Scientist: The target is an HTH MarR-type domain-containing protein from Leuconostoc: MDKIEKLRYLTKAVDLEGEKQFAQLLSSEDITPTQNEVLKILDRYGSLSISEVGDLLICGSDNPSRVVQRLLLKNLIIKEKNGSDSRKTNLVLTELGKQTLNKTTIIENQFNHQIAQNFENTIAIDKLIDIFTKQISGSKTLQQISTREL

The starting nanobody, numbered sequentially along its chain, is: QVQLVESVGGLVQPGDSLRLSCAASGPTGRIFITAWFRQVPGKEREFVSHININGRTEYADSVEGRFTISRDSAKRTVYLQMNTLAPEDTAAYYCAAMDRLRLYLRRPENYDSWGQGTLVTVSS

Structure prediction before any mutation:
Amino acid sequence: MDKIEKLRYLTKAVDLEGEKQFAQLLSSEDITPTQNEVLKILDRYGSLSISEVGDLLICGSDNPSRVVQRLLLKNLIIKEKNGSDSRKTNLVLTELGKQTLNKTTIIENQFNHQIAQNFENTIAIDKLIDIFTKQISGSKTLQQISTREL
Amino acid sequence: QVQLVESVGGLVQPGDSLRLSCAASGPTGRIFITAWFRQVPGKEREFVSHININGRTEYADSVEGRFTISRDSAKRTVYLQMNTLAPEDTAAYYCAAMDRLRLYLRRPENYDSWGQGTLVTVSS
């Protein structure tokens, strides 16, 4: 019982402290974690509407239009018309956006490597993934992870 | 509707390489994703690899590092280079095209056009 409560608080702390650390690493590229996630989503799909981007964001941005607007102002993404429906607007990466994502991918890989070192010869990561997946079974967030095939 | 034709597969030895091609013909409309799937008789089609409209590639864990998907846009052809083939790679290989974007990219039911399939056999 006290171990489960401790685990709950440690899990929350790992998320909070991890986000701070990742955000600090990304600041060298003038990118927030949520902005980076938008770049990653657009890279994978090629072209998406604002609503489709919002549906895929796991980091919980309640206002995908605000994040998208900041990326537009930075010229990391641009709007294009949906070819079959001129009233629909899609988002695509610019060349600067692709170049920025290449750099932030290196940063994210470094961050993930630091995390992986904590599991070195201690816990099978797949087992932990299974446990977490079961704990959030049926959630919208798990559906978003599944849609992105993470 | 786009027509897809795979190259002839083959019988190879373990450790061999084989290159499949998938040539598109018909309407020149936008294709968001071209993918390879494979199927062992009695099992469901399994994702192998895809390439998006911008050239970004993804691979199933079982083939990553051994297989390479690529595209020649001038020839409207997508290739699958299969290296270090093993008996577990024996399957019918299918190319597929997604000309209406759907968000589950590894699900066969989200692909609009399919090739006839080509058999690759790796001897055991």
């Amino acid at each position: 019982m006290d171990k489960i409560e401790k685990l709950r608080y440690l899990t929350k702390a790992v998320d909070l402290e991890g986000e701070k650390q990742f955000a600090q690493l990304l600041s060298s590229e003038d990118i927030t974690p949520t902005q980076n996630e938008v770049l990653k989503i657009l890279d994978r799909y090629g072209s998406l509407s604002i609503s489709e981007v919002g549906d895929l964001l796991i980091c919980g941005s309640d206002n995908p239009s605000r994040v998208v607007q900041r990326l537009l102002l930075k010229n990391l993404i641009i709007k294009e018309k949906n070819g079959s429906d001129s009233r629909k607007t899609n988002l695509v990466l610019t060349e600067l956006g692709k170049q920025t994502l290449n750099k932030t991918t290196i940063i994210e890989n470094q961050f993930n490597h630091q995390i992986a070192q904590n599991f070195e010869n201690t816990i099978a990561i797949d087992k932990l993934i299974d446990i977490f997946t079961k704990q959030i079974s049926g959630s919208k967030t798990l559906q978003q992870i599944s849609t992105r095939e993470l | 509707q786009v027509q897809l034709v795979e190259s002839v597969g083959g019988l190879v030895q373990p450790g061999d390489s084989l290159r499949l091609s998938c040539a598109a013909s018909g309407p020149t409309g936008r294709i968001f994703i071209t993918a390879w799937f494979r199927q062992v008789p009695g099992k469901e089609r399994e994702f192998v690899s895809h390439i998006n409209i911008n050239g970004r590639t993804e691979y199933a864990d079982s083939v990553e590092g051994r297989f390479t998907i690529s595209r020649d846009s001038a020839k409207r052809t997508v290739y699958l280079q299969m290296n270090t083939l093993a008996p577990e790679d024996t399957a019918a290989y299918y190319c597929a095209a997604m000309d209406r974007l759907r968000l589950y990219l590894r699900r066969p039911e989200n692909y609009d056009s399919w090739g006839q399939g080509t058999l690759v056999t790796v001897s055991s």

How does it sit?

Colleague: The structures, and the verdicts on whether binding rises, falls or holds, are computed rather than measured. In CDR1, Arg30 pairs with target Glu80. In CDR2, Asn52 hydrogen-bonds to the backbone of target Asp43 and Arg44, while Arg56 and Glu58 form salt bridges with those two, respectively. CDR3 lies against target Arg44, Tyr45, Leu56 and the C-terminal stretch.

Scientist: What about Tyr104Arg in CDR3? The tyrosine touches target Ser146 and hydrogen-bonds to Thr147.

Colleague: That is a large predicted gain, and it becomes the parent sequence. Arginine lies against both and hydrogen-bonds to Ser146. A flexible hydrogen-bond donor probably suits this polar helix end.

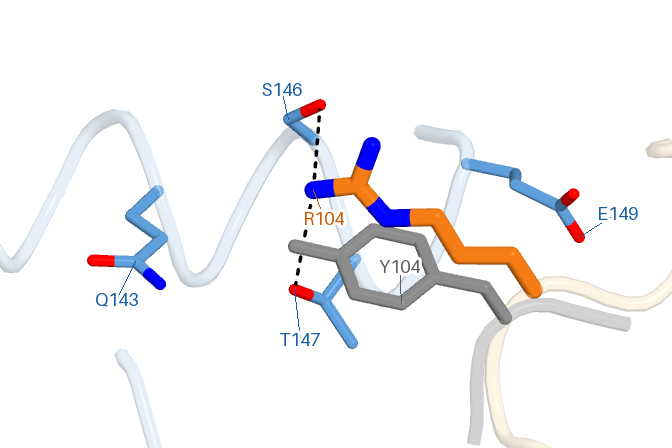
Tyr104Arg near target Ser146 and Thr147, with the old side chain gray, the new one orange and the target's residues blue. The close-ups each come from a single predicted structure, whose polar contacts are dashed; the text counts only contacts that most of the models share.

Scientist: And Phe32Asn in CDR1, where phenylalanine has no steady target contact?

Colleague: Computed binding goes down, so it is dropped. Asparagine finds no partner either, and the contacts don't explain the loss.

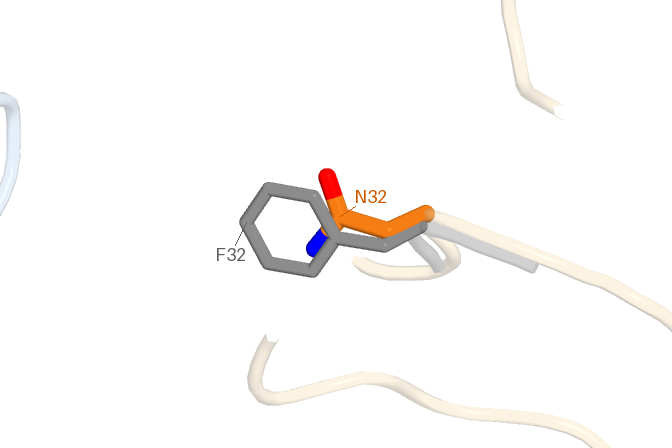
Phe32Asn, with no target residue close enough to draw.

Scientist: What about Phe32Asn/Asp99Ile/Leu101Asn? Of the old residues, only CDR3's Leu101 makes steady contact, with target Tyr45.

Colleague: Predicted binding is improved, and all three carry forward. Asn32 now hydrogen-bonds to the backbone of target Tyr45 and Ser47, Asn101 to Ser47's backbone and Glu52, and Ile99's backbone to Ser84. Binder Ile53 and Asn54 also gain contacts. Small amides seem suited to this loop's exposed backbone, but no single mutation can take credit, and Phe32Asn evidently depends on its context.

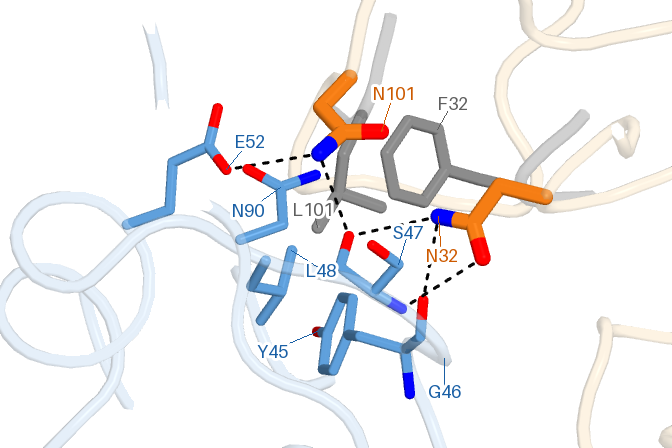
Leu101Asn and Phe32Asn near target Tyr45, Ser47 and Glu52, with the old binder laid onto the new pose.

Scientist: Thr28Asp/Leu103Tyr? Thr28 has no steady contact. Leu103 rests on target Glu52 and Leu56, its backbone bonded to Tyr45.

Colleague: The pair is expected to help and joins the parent sequence. Tyr103 keeps those contacts, reaches target Thr147 and hydrogen-bonds to Asp55, while Asp28 only grazes Gly83. The ring and hydroxyl are the likelier contributors, though they aren't tested separately here.

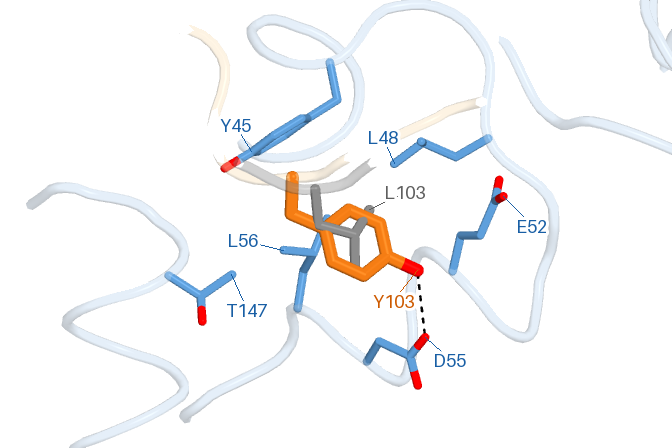
Leu103Tyr among target Tyr45, Glu52, Asp55, Leu56 and Thr147.

Scientist: Take Tyr103Ser/Leu105Ile, changing that tyrosine and a leucine lying against target Arg44 and Tyr45.

Colleague: Computed binding falls sharply. Ile105 keeps the leucine's partners, but Ser103 hardly reaches the target, and binder Arg104 loses a hydrogen bond to target Ser146. Serine is probably too short to span the site.

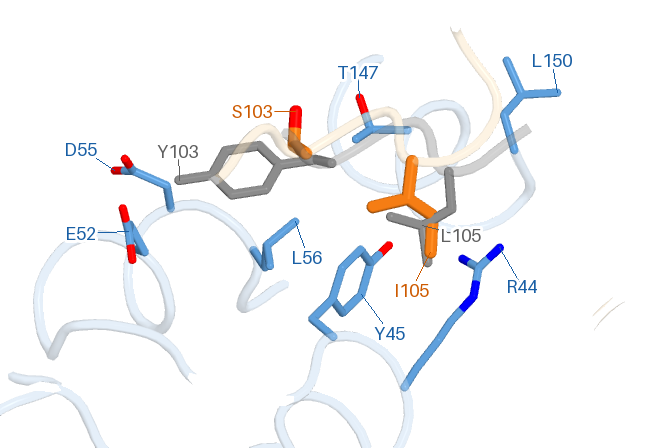
Tyr103Ser and Leu105Ile near target Arg44, Tyr45, Asp55 and Leu56.

Scientist: How about Ile53Phe/Leu105Pro? Ile53, in CDR2, sits on target Gly46 and Ser47, and Leu105 on Arg44 and Tyr45.

Colleague: They are predicted to destabilize the complex severely, and no reliable pose emerges. Phenylalanine might crowd the target loop, or proline distort CDR3.

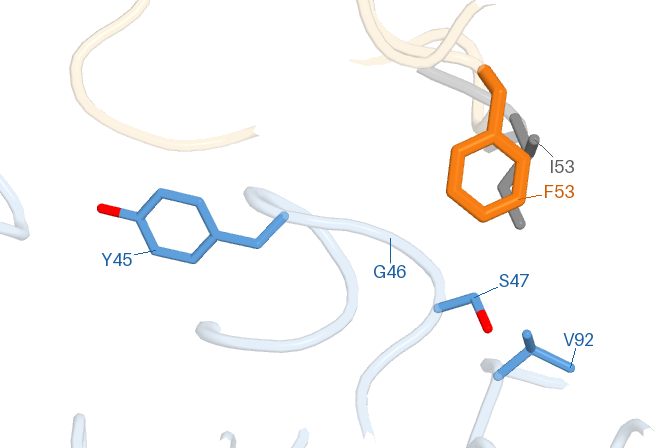
Ile53Phe near target Gly46, Ser47 and Val92.

Scientist: Consider Asn32Leu/Asn54Arg/Tyr103Pro. Asn32 bonds to the backbone of target Tyr45 and Ser47, Asn54 to that of Leu42 and Asp43, and Tyr103 spans Glu52 to Thr147.

Colleague: This candidate is a large predicted loss. Leu32 loses contact, Arg54 merely rests on target Gly46, and Pro103 retains only Thr147 and the backbone bond to Tyr45. So many hydrogen bonds disappear that the blame may be shared.

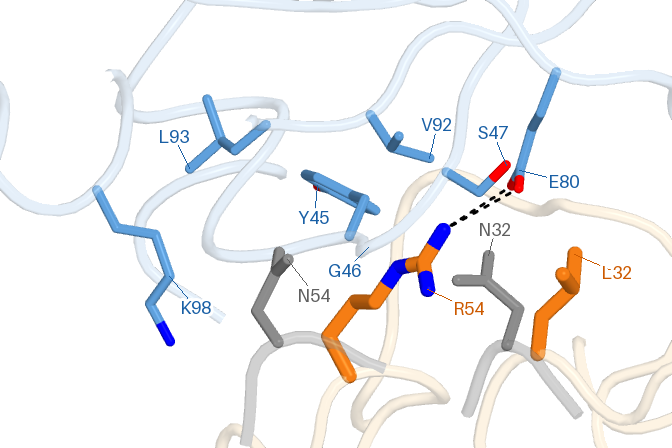
Asn54Arg and Asn32Leu near target Tyr45, Gly46, Ser47 and Lys98.

Scientist: Asp28Pro/Arg106Gly? Asp28 brushes target Gly83, and Arg106 sits near the like-charged target Arg44.

Colleague: Predicted binding is essentially unchanged, so the parent sequence stays. Pro28 has no steady contact, and Gly106 skims target Leu150. Neither original side chain appears essential, although opposing effects could cancel.

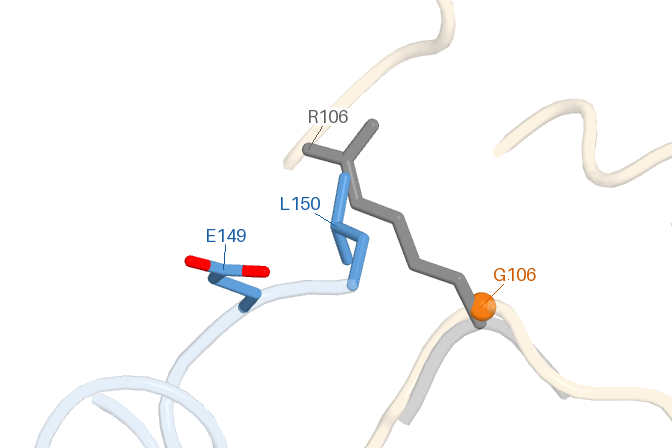
Arg106Gly near target Glu149 and Leu150.

Scientist: What of Asn32Thr/Ile53Leu? Both old residues lie on target Gly46 and Ser47, with Asn32 also bonding to the backbone there.

Colleague: They are expected to hurt considerably. Neither replacement holds contact, and binder Asn54 loses its bonds to the target backbone. CDR3's new contacts with target Glu149 don't compensate. The fit around this loop seems sensitive even to modest changes in shape.

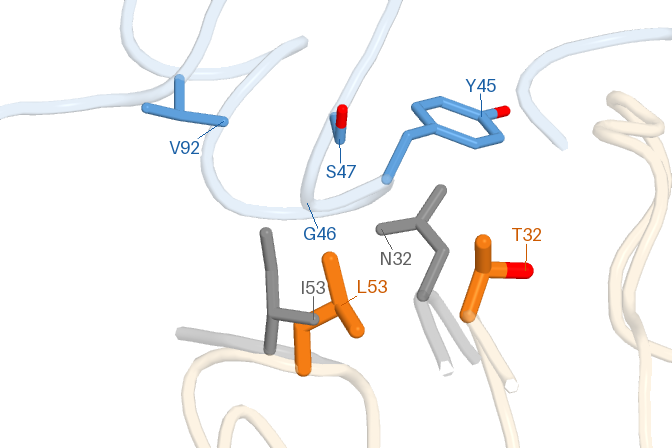
Asn32Thr and Ile53Leu near target Tyr45, Gly46 and Ser47.

Scientist: And Arg56Asp? That arginine forms a salt bridge with target Asp43, but is also close to Arg44.

Colleague: Predicted binding is greatly reduced, with no dependable pose. The reversal would replace a salt bridge with repulsion from Asp43, which apparently outweighs any attraction to Arg44.

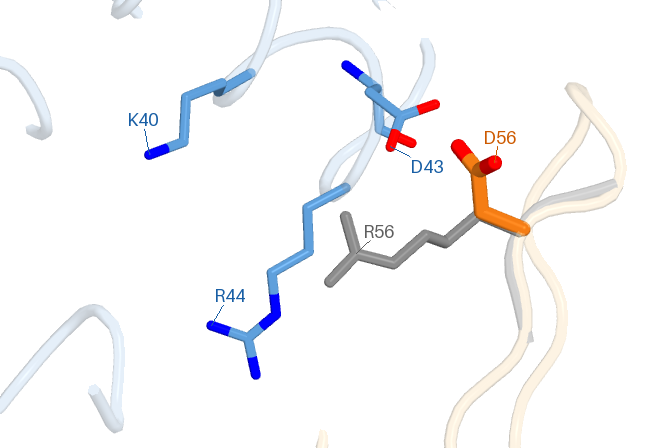
Arg56Asp near target Lys40, Asp43 and Arg44, with the variant laid onto the earlier design's pose.

Scientist: Glu58Arg/Leu105Ser? Glu58 pairs with target Arg44, and Leu105 covers Arg44 and Tyr45.

Colleague: Computed binding drops steeply, and the binder's placement becomes uncertain. Arg58 would face a like charge and serine would offer little nonpolar surface, so either could be responsible.

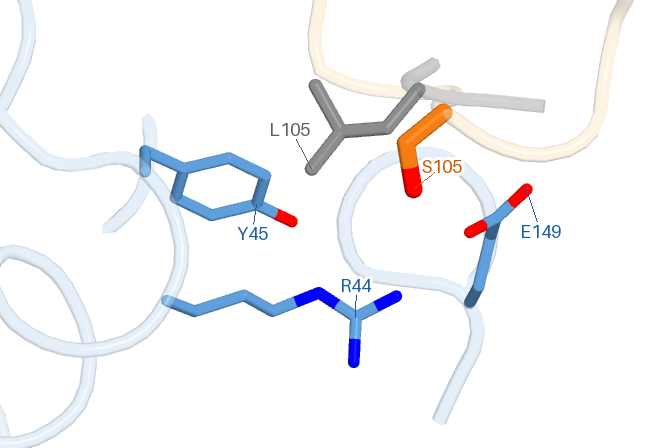
Leu105Ser near target Arg44, Tyr45 and Glu149.

Scientist: What does Ile99Leu do? In the current parent sequence, Ile99 has no steady target contact.

Colleague: Predicted binding holds about level, and isoleucine stays. Leu99 hydrogen-bonds to target Ser84 through its backbone, which may be why the two side chains are interchangeable.

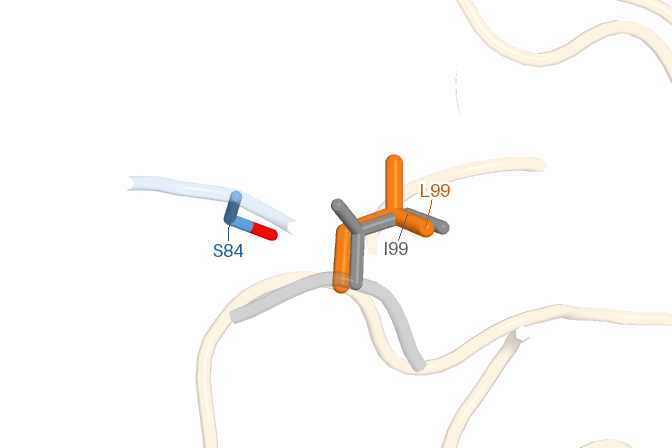
Ile99Leu near target Ser84.

Scientist: Asn101Gln/Arg102Leu? Asn101 bonds to target Glu52 and the Ser47 backbone, while Arg102 lightly touches Tyr45.

Colleague: The predicted loss is large. Gln101 contacts target Leu48 and Glu52 but makes neither hydrogen bond, and Leu102 has no steady partner. The extra methylene plausibly misplaces the amide, though losing Arg102 may matter too.

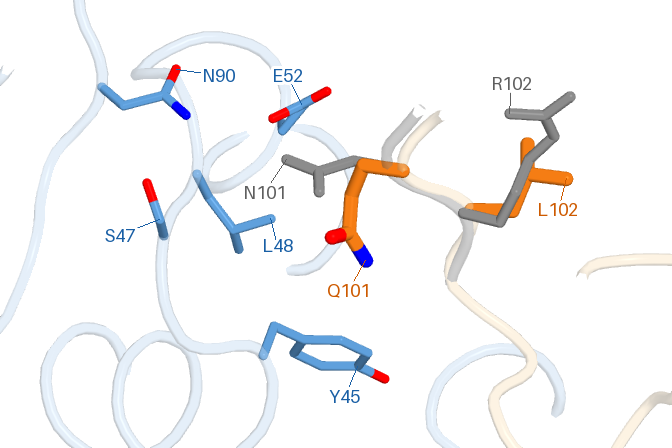
Asn101Gln and Arg102Leu near target Tyr45, Ser47, Leu48 and Glu52.

Scientist: Then Ile33Trp/Asn101Arg? Ile33, in CDR1, just grazes target Tyr45, and Asn101 bridges Ser47 and Glu52.

Colleague: This is predicted to destabilize the complex strongly. Trp33 meets target Arg44, and Arg101 keeps the Ser47 bond while forming a salt bridge with Glu52. Yet binder Asn32 loses both bonds to the target backbone, perhaps displaced by the added bulk.

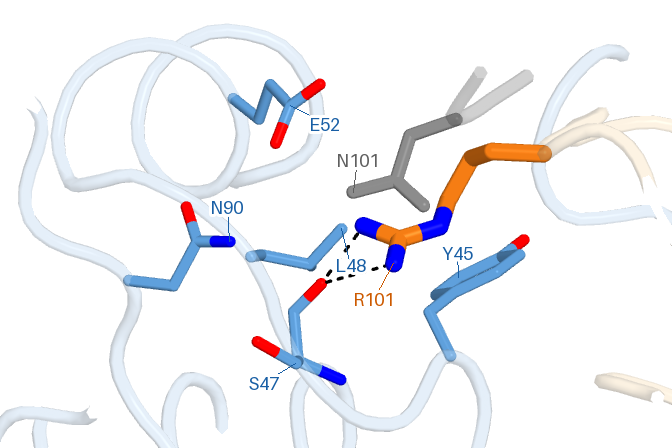
Asn101Arg near target Ser47, Leu48 and Glu52.

Scientist: What about Asn32His/Arg104Glu/Arg106Thr? Asn32 holds the target's Tyr45–Ser47 backbone, Arg104 bonds to Ser146, and Arg106 is near Arg44.

Colleague: Predicted binding is much reduced. His32 loses contact, Glu104 keeps only target Thr147, and binder Asn101 lets go of Glu52. Thr106 gains hydrogen bonds to Glu149, but these apparently cannot offset the losses.

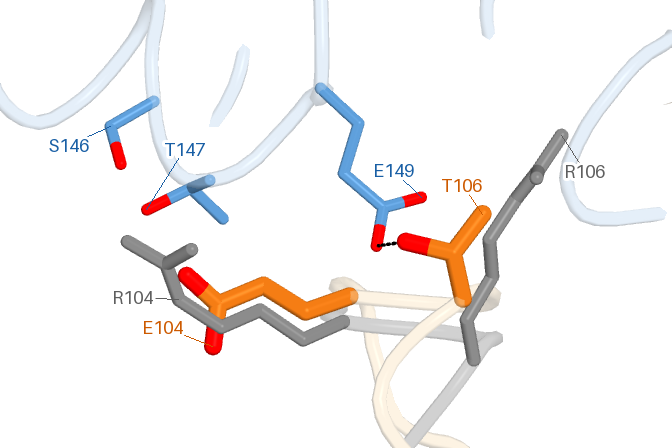
Arg104Glu and Arg106Thr near target Ser146, Thr147 and Glu149.

Scientist: And Tyr103His? The tyrosine bonds to target Asp55 and Tyr45 and rests on Glu52, Leu56 and Thr147.

Colleague: It is expected to hurt. Histidine still touches Asp55, Leu56 and Thr147, but loses Glu52 and both hydrogen bonds. The smaller ring probably lacks tyrosine's reach.

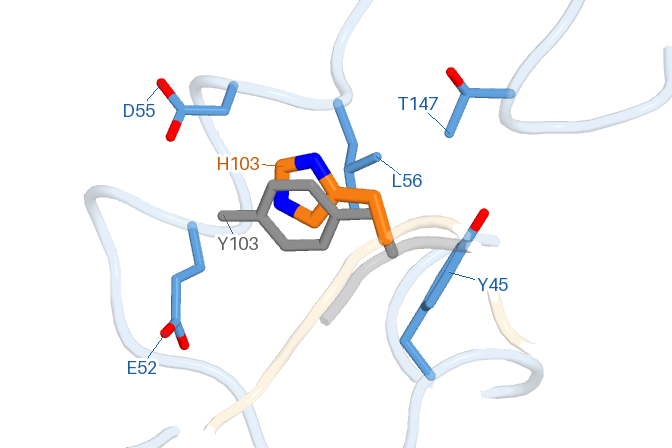
Tyr103His among target Tyr45, Glu52, Asp55, Leu56 and Thr147.

Scientist: Which design comes out best?

Colleague: Thr28Asp/Phe32Asn/Asp99Ile/Leu101Asn/Leu103Tyr/Tyr104Arg, with a confidently modelled interface and a large predicted gain over the start: QVQLVESVGGLVQPGDSLRLSCAASGPDGRINITAWFRQVPGKEREFVSHININGRTEYADSVEGRFTISRDSAKRTVYLQMNTLAPEDTAAYYCAAMIRNRYRLRRPENYDSWGQGTLVTVSS

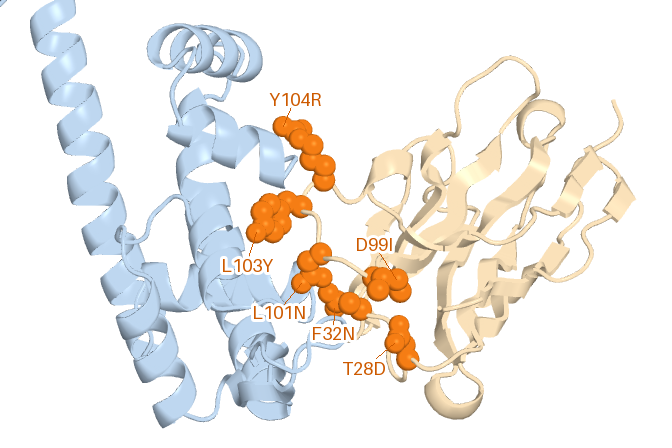
The final complex, with the target pale blue, the binder pale orange and the side chains that differ from the start as orange spheres.

Scientist: So what does this target want?

Colleague: The predictions favor a close polar fit along target Leu42 to Ser47. Binder asparagines 32, 52, 54 and 101 bond to that backbone, with Ile53 and Leu105 supplying nonpolar contact. Charges should be complementary: binder Arg56 for target Asp43, Glu58 for Arg44, and Arg30 for Glu80. Binder position 103 prefers tyrosine, reaching target Asp55, and 104 prefers arginine beside Ser146. Positions 28, 99 and 106 look more tolerant.

The predictions argue against reversing the charge at 56 or shrinking 103. Judging from combined mutations, they also discourage reversing 58, lengthening 101, or replacing Asn32, Ile53 or Leu105. New contacts with target Glu149 do not rescue candidates that give up the central hydrogen bonds.